The target was a DUF883 domain-containing protein from Pseudomonadota.

Target sequence: MRDDSREAERLETIAELGDLLAVLREMGQRLANESHGSAYSGVQAFNASLHQAHVQLEQIREAGKGG

Starting antibody Fv, with heavy chain (HC) and light chain (LC) each numbered sequentially: VH: QVQLQQPGAELVKPGASVKLSCKASGYTFTSSVFNWVKQRPGQGLEWIGNIDASDGSTNYNERFKSKATLTVDTSSSTAYMQLSSLTSDDSAVYYCARSSNLISILGYWGQGTLVTVSA VL: EIVMTQAAPSVPVTPGESVSISCRSSKSLLTRFGLDALYWFLQRPGQSPQLLIYRNIFRYSGVPDRFSGSGSGTAFTLRISRVEAEDVGVYYCLQHRQLLATFGAGTKLELK

Computed backbone of the complex, before any changes:
């Protein structure tokens, strides 16, 4: 019972973080479209970091159940 | 890109069961949460439940808890919904939808399966 | 159990004008990070639903900026500026709070 309630809270936090990452990834894409040259390359590196954060959040969701 | 393939139609008899499929491609299946949605003719959308493909955990709308059973098969990248004890009230289009992120954004939808329950 | 209410079953609109579609929830949808767990969908005739707005105020990829969401807590509004013929269909709000989801009954947008 307590574990189920804590897991529900954890999953809701993960959902909110995932949605915030979706916003940041969309904003990163807009910035890439507005950037040129070395600025564009820097934005693409930033966007790769956002993708990596998303991947890690997936792993966090999956790991919490199997422990 | 992400695609969710559903059969177009199922014709079933009252009292029987049917197992609807939703085959996913284009993303890692086990990182997805799949949602199922019912729509009867002339009516709105009803959320049935969801299933986390990573561990099979489910959440159901209470109205569907005795009607629907959600499962996943990771080897075929397919989510399933079994509907039991079919009646005419179960005649509807059933959509599967996949989160475009971890849990809550339903960005990818199948084309729906029309289930017709008829003697 | 969170009940979602779209009081207007249909809204007529003249092309080029703006329209607002309302949605209310029986409980607050505001979460710990201050995001509302509120989503808007459009279902065009004969098509699957498509996501327009997530977390009340963010447009999904590919959605024109004439669609916007506002409100918070228990009262939400979808605004469509300069309505076009392709906007015809049924608009649904969805809440996704506490791992469960509920659609509103839908509001049909009709061109005059």
């Amino acid at each position: 019972m307590r574990d189920d309630s804590r897991e529900a809270e954890r999953l809701e936090t993960i959902a909110e973080l995932g949605d915030l990452l979706a916003v940041l990834r969309e904003m990163g894409q807009r910035l890439a479209n507005e950037s040129h040259g070395s600025a564009y390359s820097g934005v693409q590196a930033f966007n790769a970091s956002l993708h990596q954060a998303h991947v890690q959040l997936e792993q966090i969701r999956e790991a919490g159940k199997g422990g | 890109q992400v695609q969710l393939q559903q059969p177009g139609a199922e014709l079933v008899k009252p009292g029987a069961s049917v197992k609807l499929s939703c085959k996913a491609s284009g993303y890692t299946f086990t990182s997805s949460v799949f949602n199922w949605v019912k729509q009867r003719p002339g009516q709105g959308l009803e959320w049935i439940g969801n299933i986390d493909a990573s561990d099979g955990s489910t959440n159901y709308n209470e109205r569907f808890k005795s009607k629907a059973t959600l499962t996943v098969d990771t080897s075929s990248s397919t989510a399933y919904m079994q509907l039991s004890s079919l009646t005419s009230d179960d005649s509807a289009v059933y959509y599967c939808a996949r989160s475009s992120n971890l849990i809550s954004i339903l960005g990818y939808w199948g084309q729906g399966t029309l289930v017709t329950v008829s003697a | 159990e969170i009940v979602m209410t779209q009081a207007a079953p249909s809204v007529p609109v003249t092309p080029g004008e703006s329209v607002s579609i309302s949605c209310r929830s029986s409980k607050s949808l505001l979460t710990r990070f201050g995001l509302d767990a509120l989503y808007w969908f459009l279902q065009r005739p004969g098509q699957s639903p498509q996501l327009l707005i997530y977390r009340n105020i963010f447009r999904y990829s590919g959605v024109p900026d004439r669609f916007s969401g506002s409100g918070s807590g228990t009262a939400f509004t979808l605004r469509i500026s300069r309505v076009e013929a392709e906007d015809v269909g049924v608009y649904y709000c969805l809440q996704h709070r506490q791992l469960l989801a509920t659609f509103g009954a839908g509001t049909k947008l009709e061109l005059k």

All structures here, and every gain, loss or tie in binding, were computed rather than measured.

## Design 1: HC Asn101 to Ile

HC Asn101, in CDR-H3, hydrogen-bonded to target Asp19 and the backbone of Gly18. Once Ile was in the sequence, predicted affinity was about unchanged. Ile101 lay against target Arg61 and made a backbone hydrogen bond to it, perhaps offsetting the lost bonds. The starting design remained the baseline.

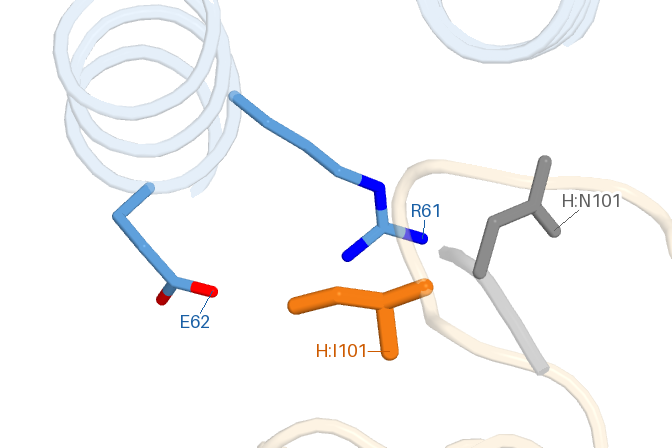
HC Asn101 to Ile near target Arg61 and Glu62, with the old binder laid onto the new pose (old side chain gray, new one orange, target residues blue). The close-ups each come from a single predicted structure, whose polar contacts are dashed; the description keeps to bonds found in a majority of the models.

## Design 2: HC Ser104 to Phe, LC Tyr54 to Phe

HC Ser104 hydrogen-bonded to target Asp19, and the framework residue LC Tyr54 rested on target Ala22 and Val23. With the binder carrying both changes, its predicted affinity fell. The complex could not be modelled reliably, so there were no new contacts to read. Both changes removed a hydroxyl and one added considerable bulk beside Asp19, but their effects could not be separated. Neither was kept.

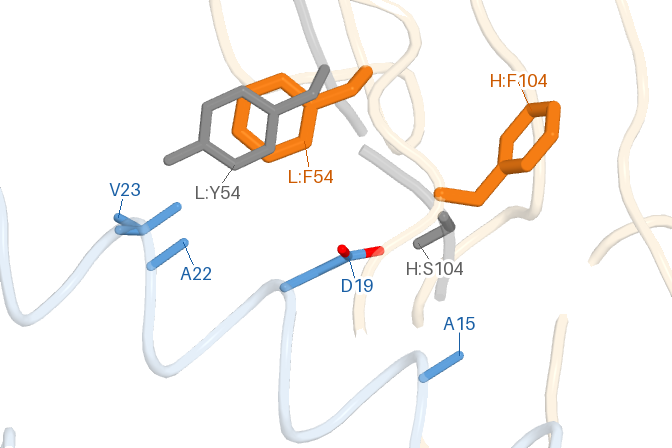
HC Ser104 to Phe and LC Tyr54 to Phe, with target Ala15, Asp19, Ala22 and Val23.

## Design 3: HC Ser104 to Thr, LC Leu99 to Ser

HC Ser104 bonded to target Asp19, while LC Leu99, in CDR-L3, covered target Ala8 and Leu11. When introduced together, the changes had little effect on predicted binding. Thr104 preserved the hydroxyl and its bond to Asp19. Ser99 made no lasting contact, suggesting that this hydrophobic patch contributed only modestly. The baseline stood.

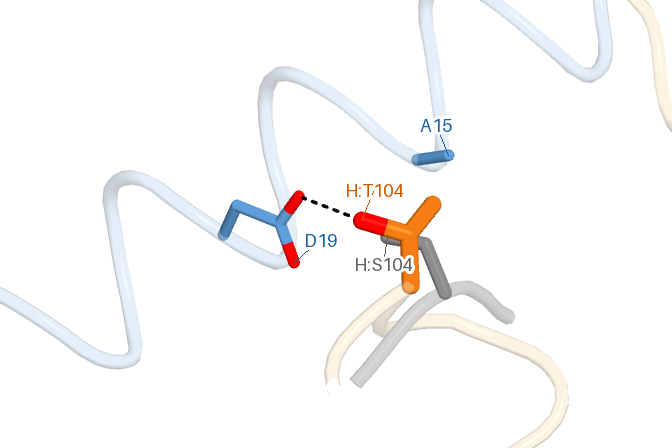
HC Ser104 to Thr beside target Ala15 and Asp19.

## Design 4: HC Ile103 to Glu, LC Arg32 to Lys

HC Ile103 packed against target Leu11, Ala15 and Arg61, and LC Arg32, in CDR-L1, hydrogen-bonded to target Thr13. Once both changes were in place, predicted affinity was higher.

Glu103 lay over target Gly18 and formed a salt bridge with Arg25, while Lys32 only grazed target Thr13 and Glu16. HC Asn101 shifted from target Gly18 toward Arg61, and HC Ser54 gained a hydrogen bond to target Lys65. The new charge pair or this rearrangement may have helped, though neither change was tested alone. This became the baseline.

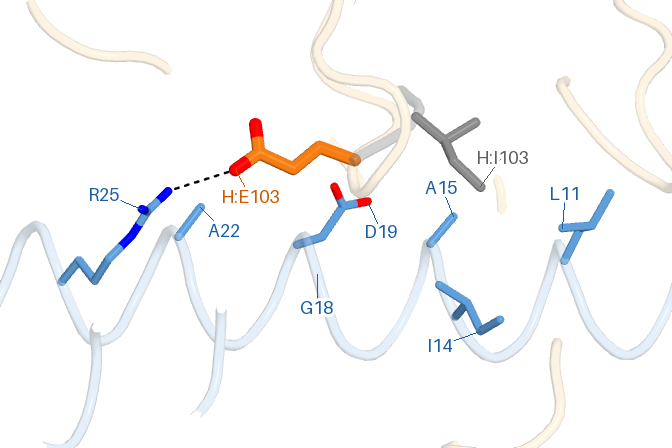
HC Ile103 to Glu among target Leu11, Ala15, Gly18, Asp19 and Arg25.

## Design 5: HC Asp52 to Glu, LC Phe33 to Arg

HC Asp52, in CDR-H2, formed salt bridges with target Arg61 and Lys65. LC Phe33 lay across target Thr13, Glu16 and Leu17. With these changes, the binder's expected affinity held steady.

Glu52 kept the bridges but came close to the like charge of target Glu62. Arg33 gave up Leu17 and paired with target Glu9, Glu12 and Glu16. Exposed salt bridges must compete with water, so they may only have repaid the lost aromatic packing. Neither change was kept.

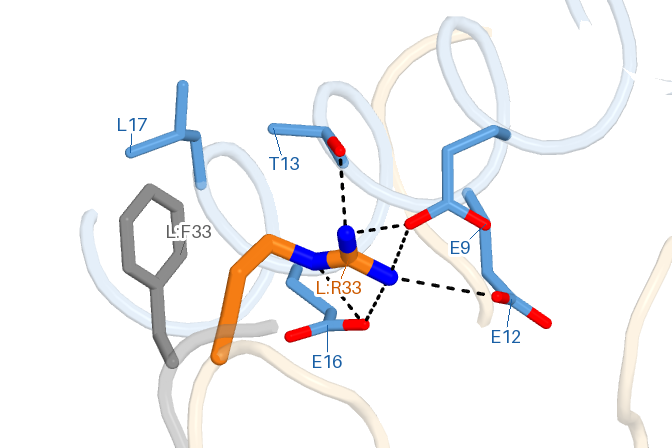
LC Phe33 to Arg with target Glu9, Glu12, Thr13, Glu16 and Leu17.

## Design 6: HC Val33 to Ile

HC Val33, in CDR-H1, had no consistent contact with the target. When introduced into the baseline, Ile improved predicted binding. It only brushed target Arg61, which hardly explained the gain, although the extra carbon may have filled space at the edge of the interface. The change was carried forward.

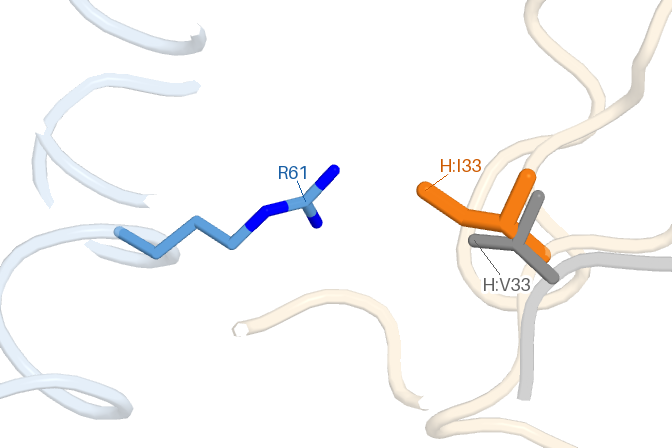
HC Val33 to Ile next to target Arg61.

## Design 7: HC Asn101 to Gln, HC Glu103 to Arg

In this baseline, HC Asn101 packed against target Arg61 and bonded to it through the backbone, and HC Glu103 lay on target Gly18. Once Gln and Arg replaced them, predicted affinity was lower.

Gln101 kept the Arg61 contacts. Arg103 packed against target Asp19 and Ala22 and formed a salt bridge with Asp19, but HC Ser104 and Ile105 lost their hold on that aspartate. The new bridge seemed to displace more useful contacts. Both changes were dropped.

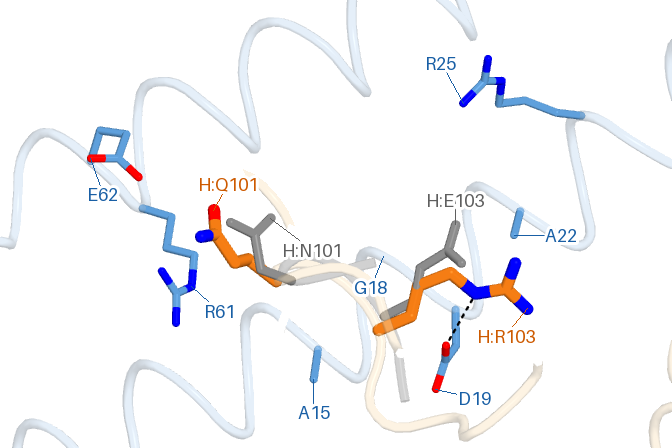
HC Asn101 to Gln and HC Glu103 to Arg, with target Gly18, Asp19, Ala22, Arg25 and Arg61.

## Design 8: LC Thr31 to Ile

LC Thr31, in CDR-L1, hydrogen-bonded to target Glu16. With the binder carrying Ile there, its predicted affinity fell. Ile31 still touched Glu16 but had no hydroxyl to offer the carboxylate. As this was the only change, the lost hydrogen bond was the likely cause. Thr31 stayed.

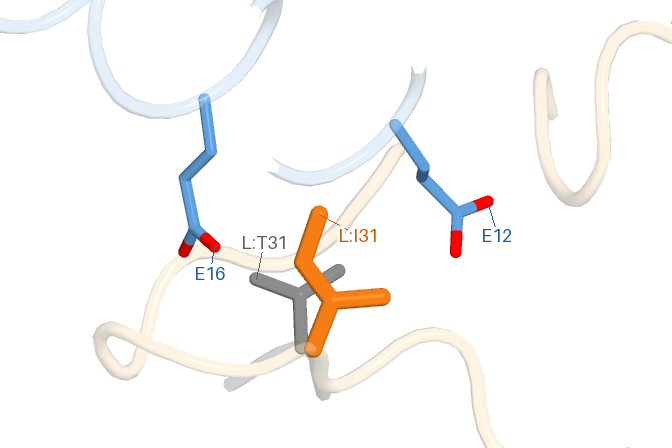
LC Thr31 to Ile near target Glu12 and Glu16.

## Design 9: HC Asp55 to Leu, LC Leu35 to Val, LC Tyr54 to Ala

HC Asp55 formed a salt bridge with target Lys65. LC Leu35 packed against target Glu16 and Leu20, with a backbone bond to Glu16, and LC Tyr54 touched target Val23. Introduced together, the changes severely impaired predicted binding.

No trustworthy model of the complex emerged. Removing a charge partner while shrinking side chains over the target's hydrophobic patch plausibly cost too much, but no single change could be blamed. The baseline was retained.

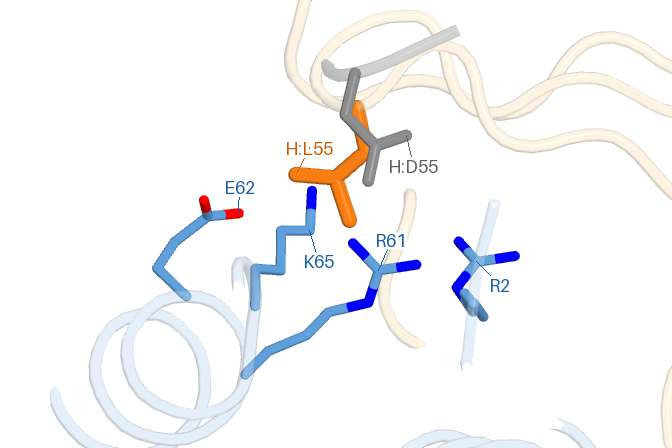
HC Asp55 to Leu near target Arg61, Glu62 and Lys65, with the variant laid onto the earlier design's pose.

## Design 10: HC Ser54 to Asp, HC Ser104 to Gly

HC Ser54 hydrogen-bonded to target Lys65, and HC Ser104 held target Asp19 through both side chain and backbone. Once the pair of changes was in, predicted affinity was far lower.

Asp54 bridged to Lys65 but sat close to target Glu62, and Gly104 lost steady contact altogether. Charge repulsion, the missing Asp19 bonds and a more flexible loop could each have contributed. Both serines stayed.

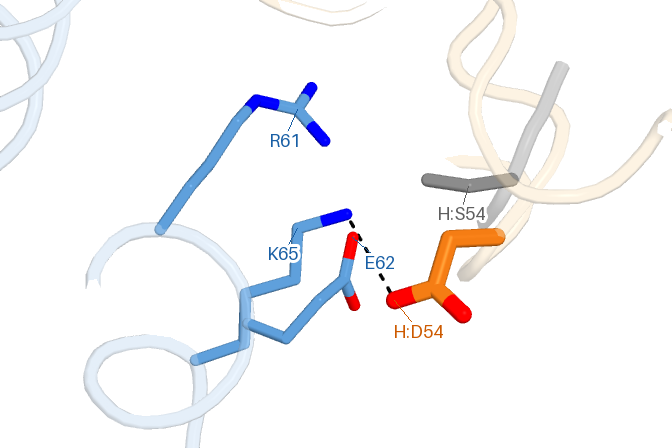
HC Ser54 to Asp among target Arg61, Glu62 and Lys65.

## Design 11: HC Ser100 to Asp, HC Ser104 to Thr

HC Ser100, in CDR-H3, made no regular contact with the target, while HC Ser104 bonded to target Asp19. With both changes on the binder, its expected affinity rose.

Thr104 kept the Asp19 bonds, Asp100 lightly touched target His54, and HC Glu103 regained its salt bridge to target Arg25. The pair may have settled the loop in a more favorable shape. Thr104 had been part of a neutral result in design 3, which hinted at a role for Asp100 without isolating it. This became the baseline.

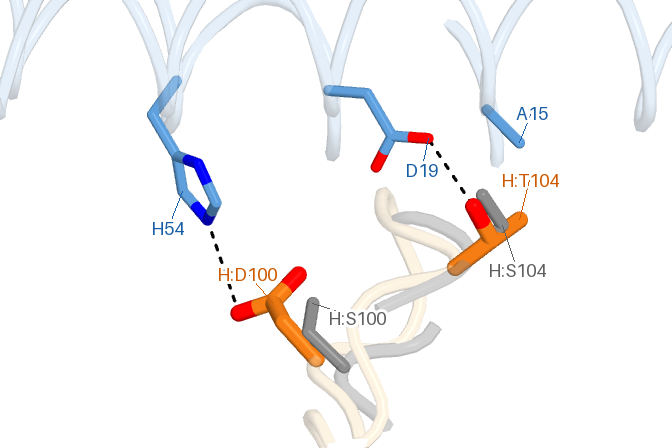
HC Ser100 to Asp and HC Ser104 to Thr, with target Ala15, Asp19 and His54.

## Design 12: HC Asp52 to Gln, HC Ser54 to Thr, LC Phe58 to Leu

HC Asp52 bridged to target Arg61 and Lys65, HC Ser54 bonded to Lys65, and LC Phe58, in CDR-L2, rested on target Val23. When introduced, these changes impaired predicted binding.

Neutral Gln52 managed only a hydrogen bond to Arg61. Thr54 lost the Lys65 bond, and Leu58 scarcely reached Val23. Each change loosened a contact, so the cost may have been shared. None was kept.

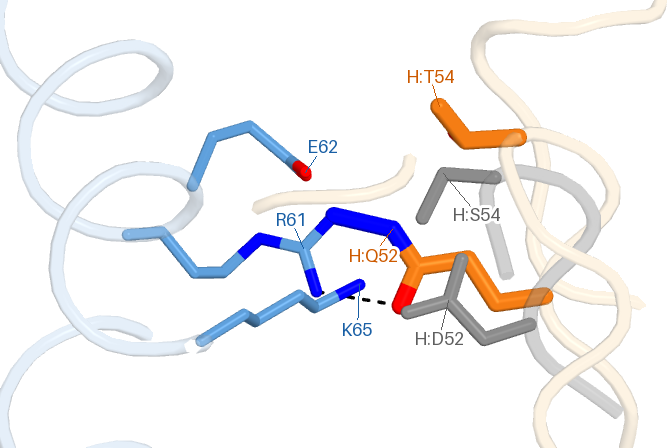
HC Asp52 to Gln and HC Ser54 to Thr, facing target Arg61, Glu62 and Lys65.

## Design 13: HC Glu103 to Asp, LC Leu35 to Phe, LC Leu99 to Lys

HC Glu103 lay on target Gly18 and paired with Arg25. LC Leu35 contacted target Glu16 and Leu20, and LC Leu99 covered target Ala8 and Leu11. Once all three were replaced, predicted affinity was lower.

The shorter Asp103 lost Arg25 and sat near the negative charge of target Asp19. Phe35 preserved the leucine's contacts, while Lys99 found no steady partner. The misplaced carboxylate was a plausible cause, though not a proven one. The baseline stood.

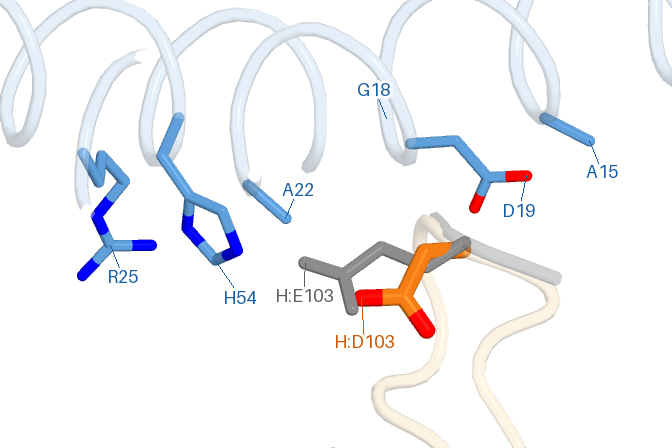
HC Glu103 to Asp near target Gly18, Asp19, Ala22 and Arg25.

## Design 14: HC Thr104 to Asp, LC Ser61 to Arg

HC Thr104 hydrogen-bonded to target Asp19, and LC Ser61, in CDR-L2, had no stable contact. With the binder carrying both changes, its predicted affinity fell sharply.

Asp104 kept the backbone bond but put a carboxylate beside Asp19 in place of the hydroxyl. LC Arg61 merely skimmed target Glu26, so repulsion at HC position 104 seemed the likelier explanation. Both changes were discarded.

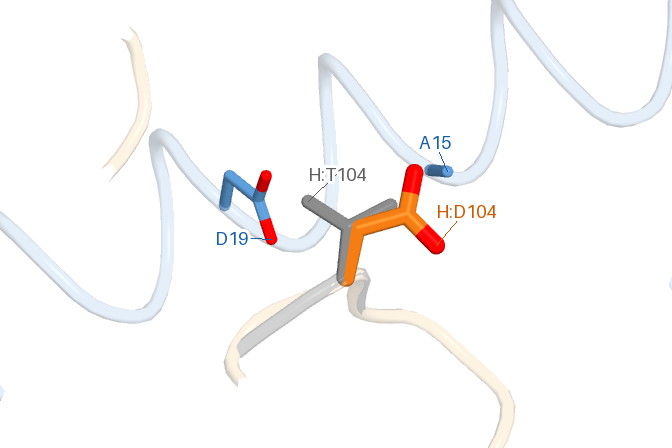
HC Thr104 to Asp beside target Ala15 and Asp19.

## Design 15: HC Asn101 to Thr, LC Leu99 to Ser

HC Asn101 made a backbone bond to target Arg61, and LC Leu99 packed against target Ala8 and Leu11. Introduced together, the changes left predicted binding about the same. Thr101 had only faint contact with target Glu58 and Arg61, and Ser99 had none that persisted. As in designs 1 and 3, these positions appeared tolerant. The baseline did not change.

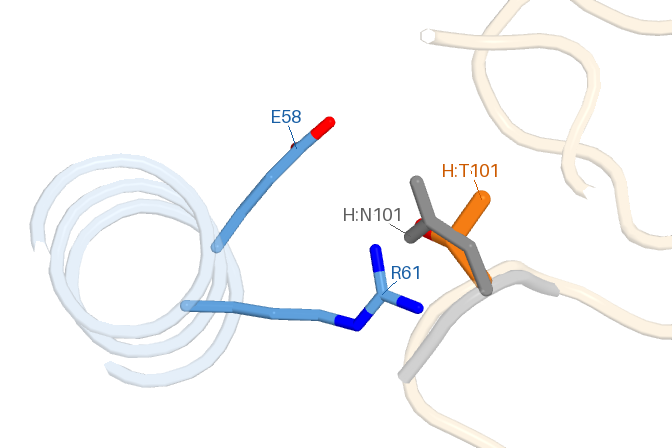
HC Asn101 to Thr near target Glu58 and Arg61.

## Design 16: HC Thr104 to Arg, LC Gln98 to Asn

HC Thr104 bonded to target Asp19, and LC Gln98, in CDR-L3, made a backbone bond to target Glu12. Once Arg and Asn were in the sequence, expected affinity was essentially unchanged.

Both backbone bonds survived. Arg104 stretched over target Ala15 to form a salt bridge with Glu12, and LC Tyr39 picked up a hydrogen bond to Asp19. These contacts may have made up for the missing hydroxyl. The changes were not adopted.

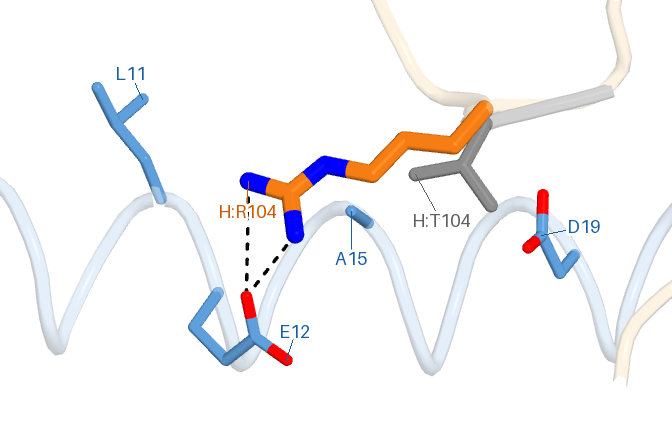
HC Thr104 to Arg with target Leu11, Glu12, Ala15 and Asp19.

## Design 17: HC Ser57 to Lys, HC Leu102 to Thr, HC Leu106 to Ile

HC Leu102 packed against target His54, Leu57, Glu58 and Arg61. HC Ser57, in CDR-H2, and HC Leu106, in CDR-H3, had no steady contacts. With all three changes, the binder's predicted affinity rose.

Thr102 retained Leu57 and Glu58, and its neighbor HC Asn101 now packed against Glu58 and hydrogen-bonded to it. Lys57 just reached target Glu7, while Ile106 stayed off the target. The smaller Thr102 may have let the loop settle against Glu58, but the credit could not be divided. This became the baseline.

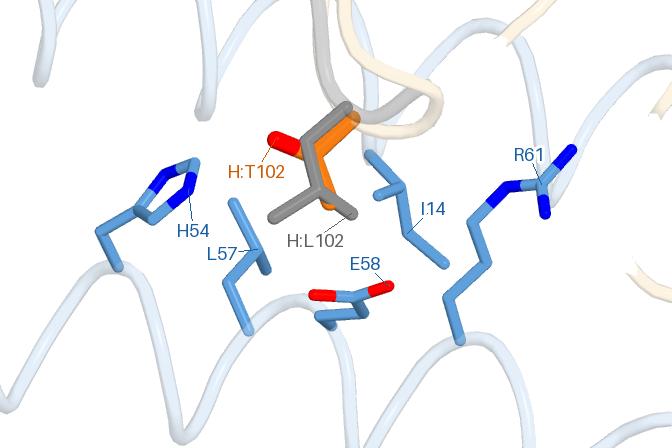
HC Leu102 to Thr near target His54, Leu57, Glu58 and Arg61.

## Design 18: HC Asp100 to Ser, LC Leu99 to Ser

HC Asp100 was in slight contact with target His54, and LC Leu99 lay on target Ala8 and Leu11. When introduced into the baseline, the serines impaired predicted binding.

Ser100 only grazed target His54 and Glu58, Ser99 lost the hydrophobic patch, and both HC Ser31 and HC Asn101 lost their hydrogen bonds to Glu58. Since LC Ser99 had been tolerated in designs 3 and 15, the result suggested that Asp100 helped indirectly, perhaps by positioning the loop. Neither change was kept.

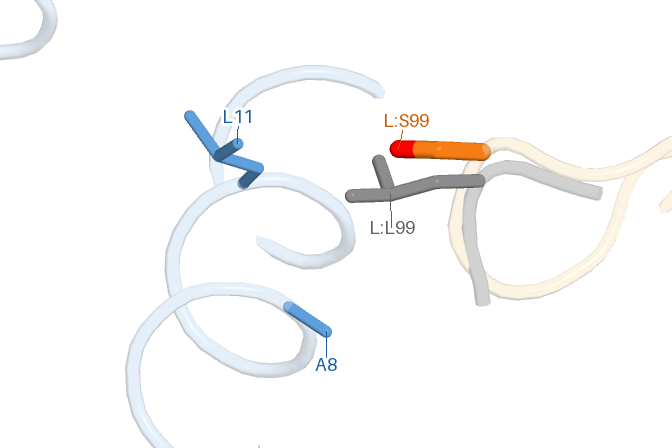
LC Leu99 to Ser beside target Ala8 and Leu11.

## The best design and what the predictions favored

Design 17 was the best overall, with a confidently modelled interface and predicted binding far better than the start. It carried HC Val33 to Ile, Ser57 to Lys, Ser100 to Asp, Leu102 to Thr, Ile103 to Glu, Ser104 to Thr and Leu106 to Ile, plus LC Arg32 to Lys.

Final sequence: VH: QVQLQQPGAELVKPGASVKLSCKASGYTFTSSIFNWVKQRPGQGLEWIGNIDASDGKTNYNERFKSKATLTVDTSSSTAYMQLSSLTSDDSAVYYCARSDNTETIIGYWGQGTLVTVSA VL: EIVMTQAAPSVPVTPGESVSISCRSSKSLLTKFGLDALYWFLQRPGQSPQLLIYRNIFRYSGVPDRFSGSGSGTAFTLRISRVEAEDVGVYYCLQHRQLLATFGAGTKLELK

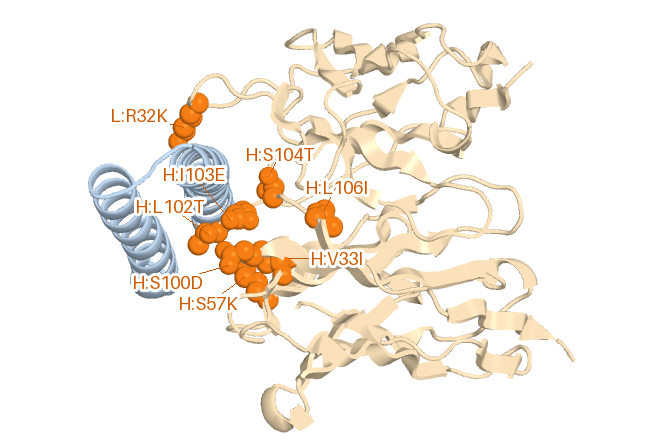
The whole final complex, with the target pale blue, the binder pale orange and side chains that differ from the start shown as orange spheres.

Along the target's acidic helical stretch, the predictions favored hydrogen-bond donors and positive charges. LC Thr31 supplied a hydroxyl to Glu16, as HC Thr104 did to Asp19, while LC Lys32, Arg97 and Arg55 paired with target Glu9, Glu12 and Asp19 respectively. The neighboring target Leu17, Leu20 and Val23 were covered by large hydrophobic or aromatic side chains at LC positions 33, 35, 54 and 58.

At target Arg61 and Lys65, the predictions favored acids at HC 52 and 55, with a small neutral Ser54 beside target Glu62. Ile was preferred to Val at HC 33. CDR-H3 fared best with Asp100, Asn101 and Thr102 near target His54, Leu57 and Glu58, and with Glu103 over target Gly18, although its bridge to Arg25 was absent from the final model. Most of these preferences came from combined changes, and HC 101 and LC 99 were relatively forgiving.

The predictions argued against losing the LC Thr31 hydroxyl. Less directly, they disfavored Asp, Gly or Phe at HC 104, Asp or Arg at HC 103, an acid at HC 54, neutralizing the CDR-H2 acids and shrinking the cover over target Leu20 and Val23. Added salt bridges brought no predicted gain where they displaced existing contacts or put like charges side by side.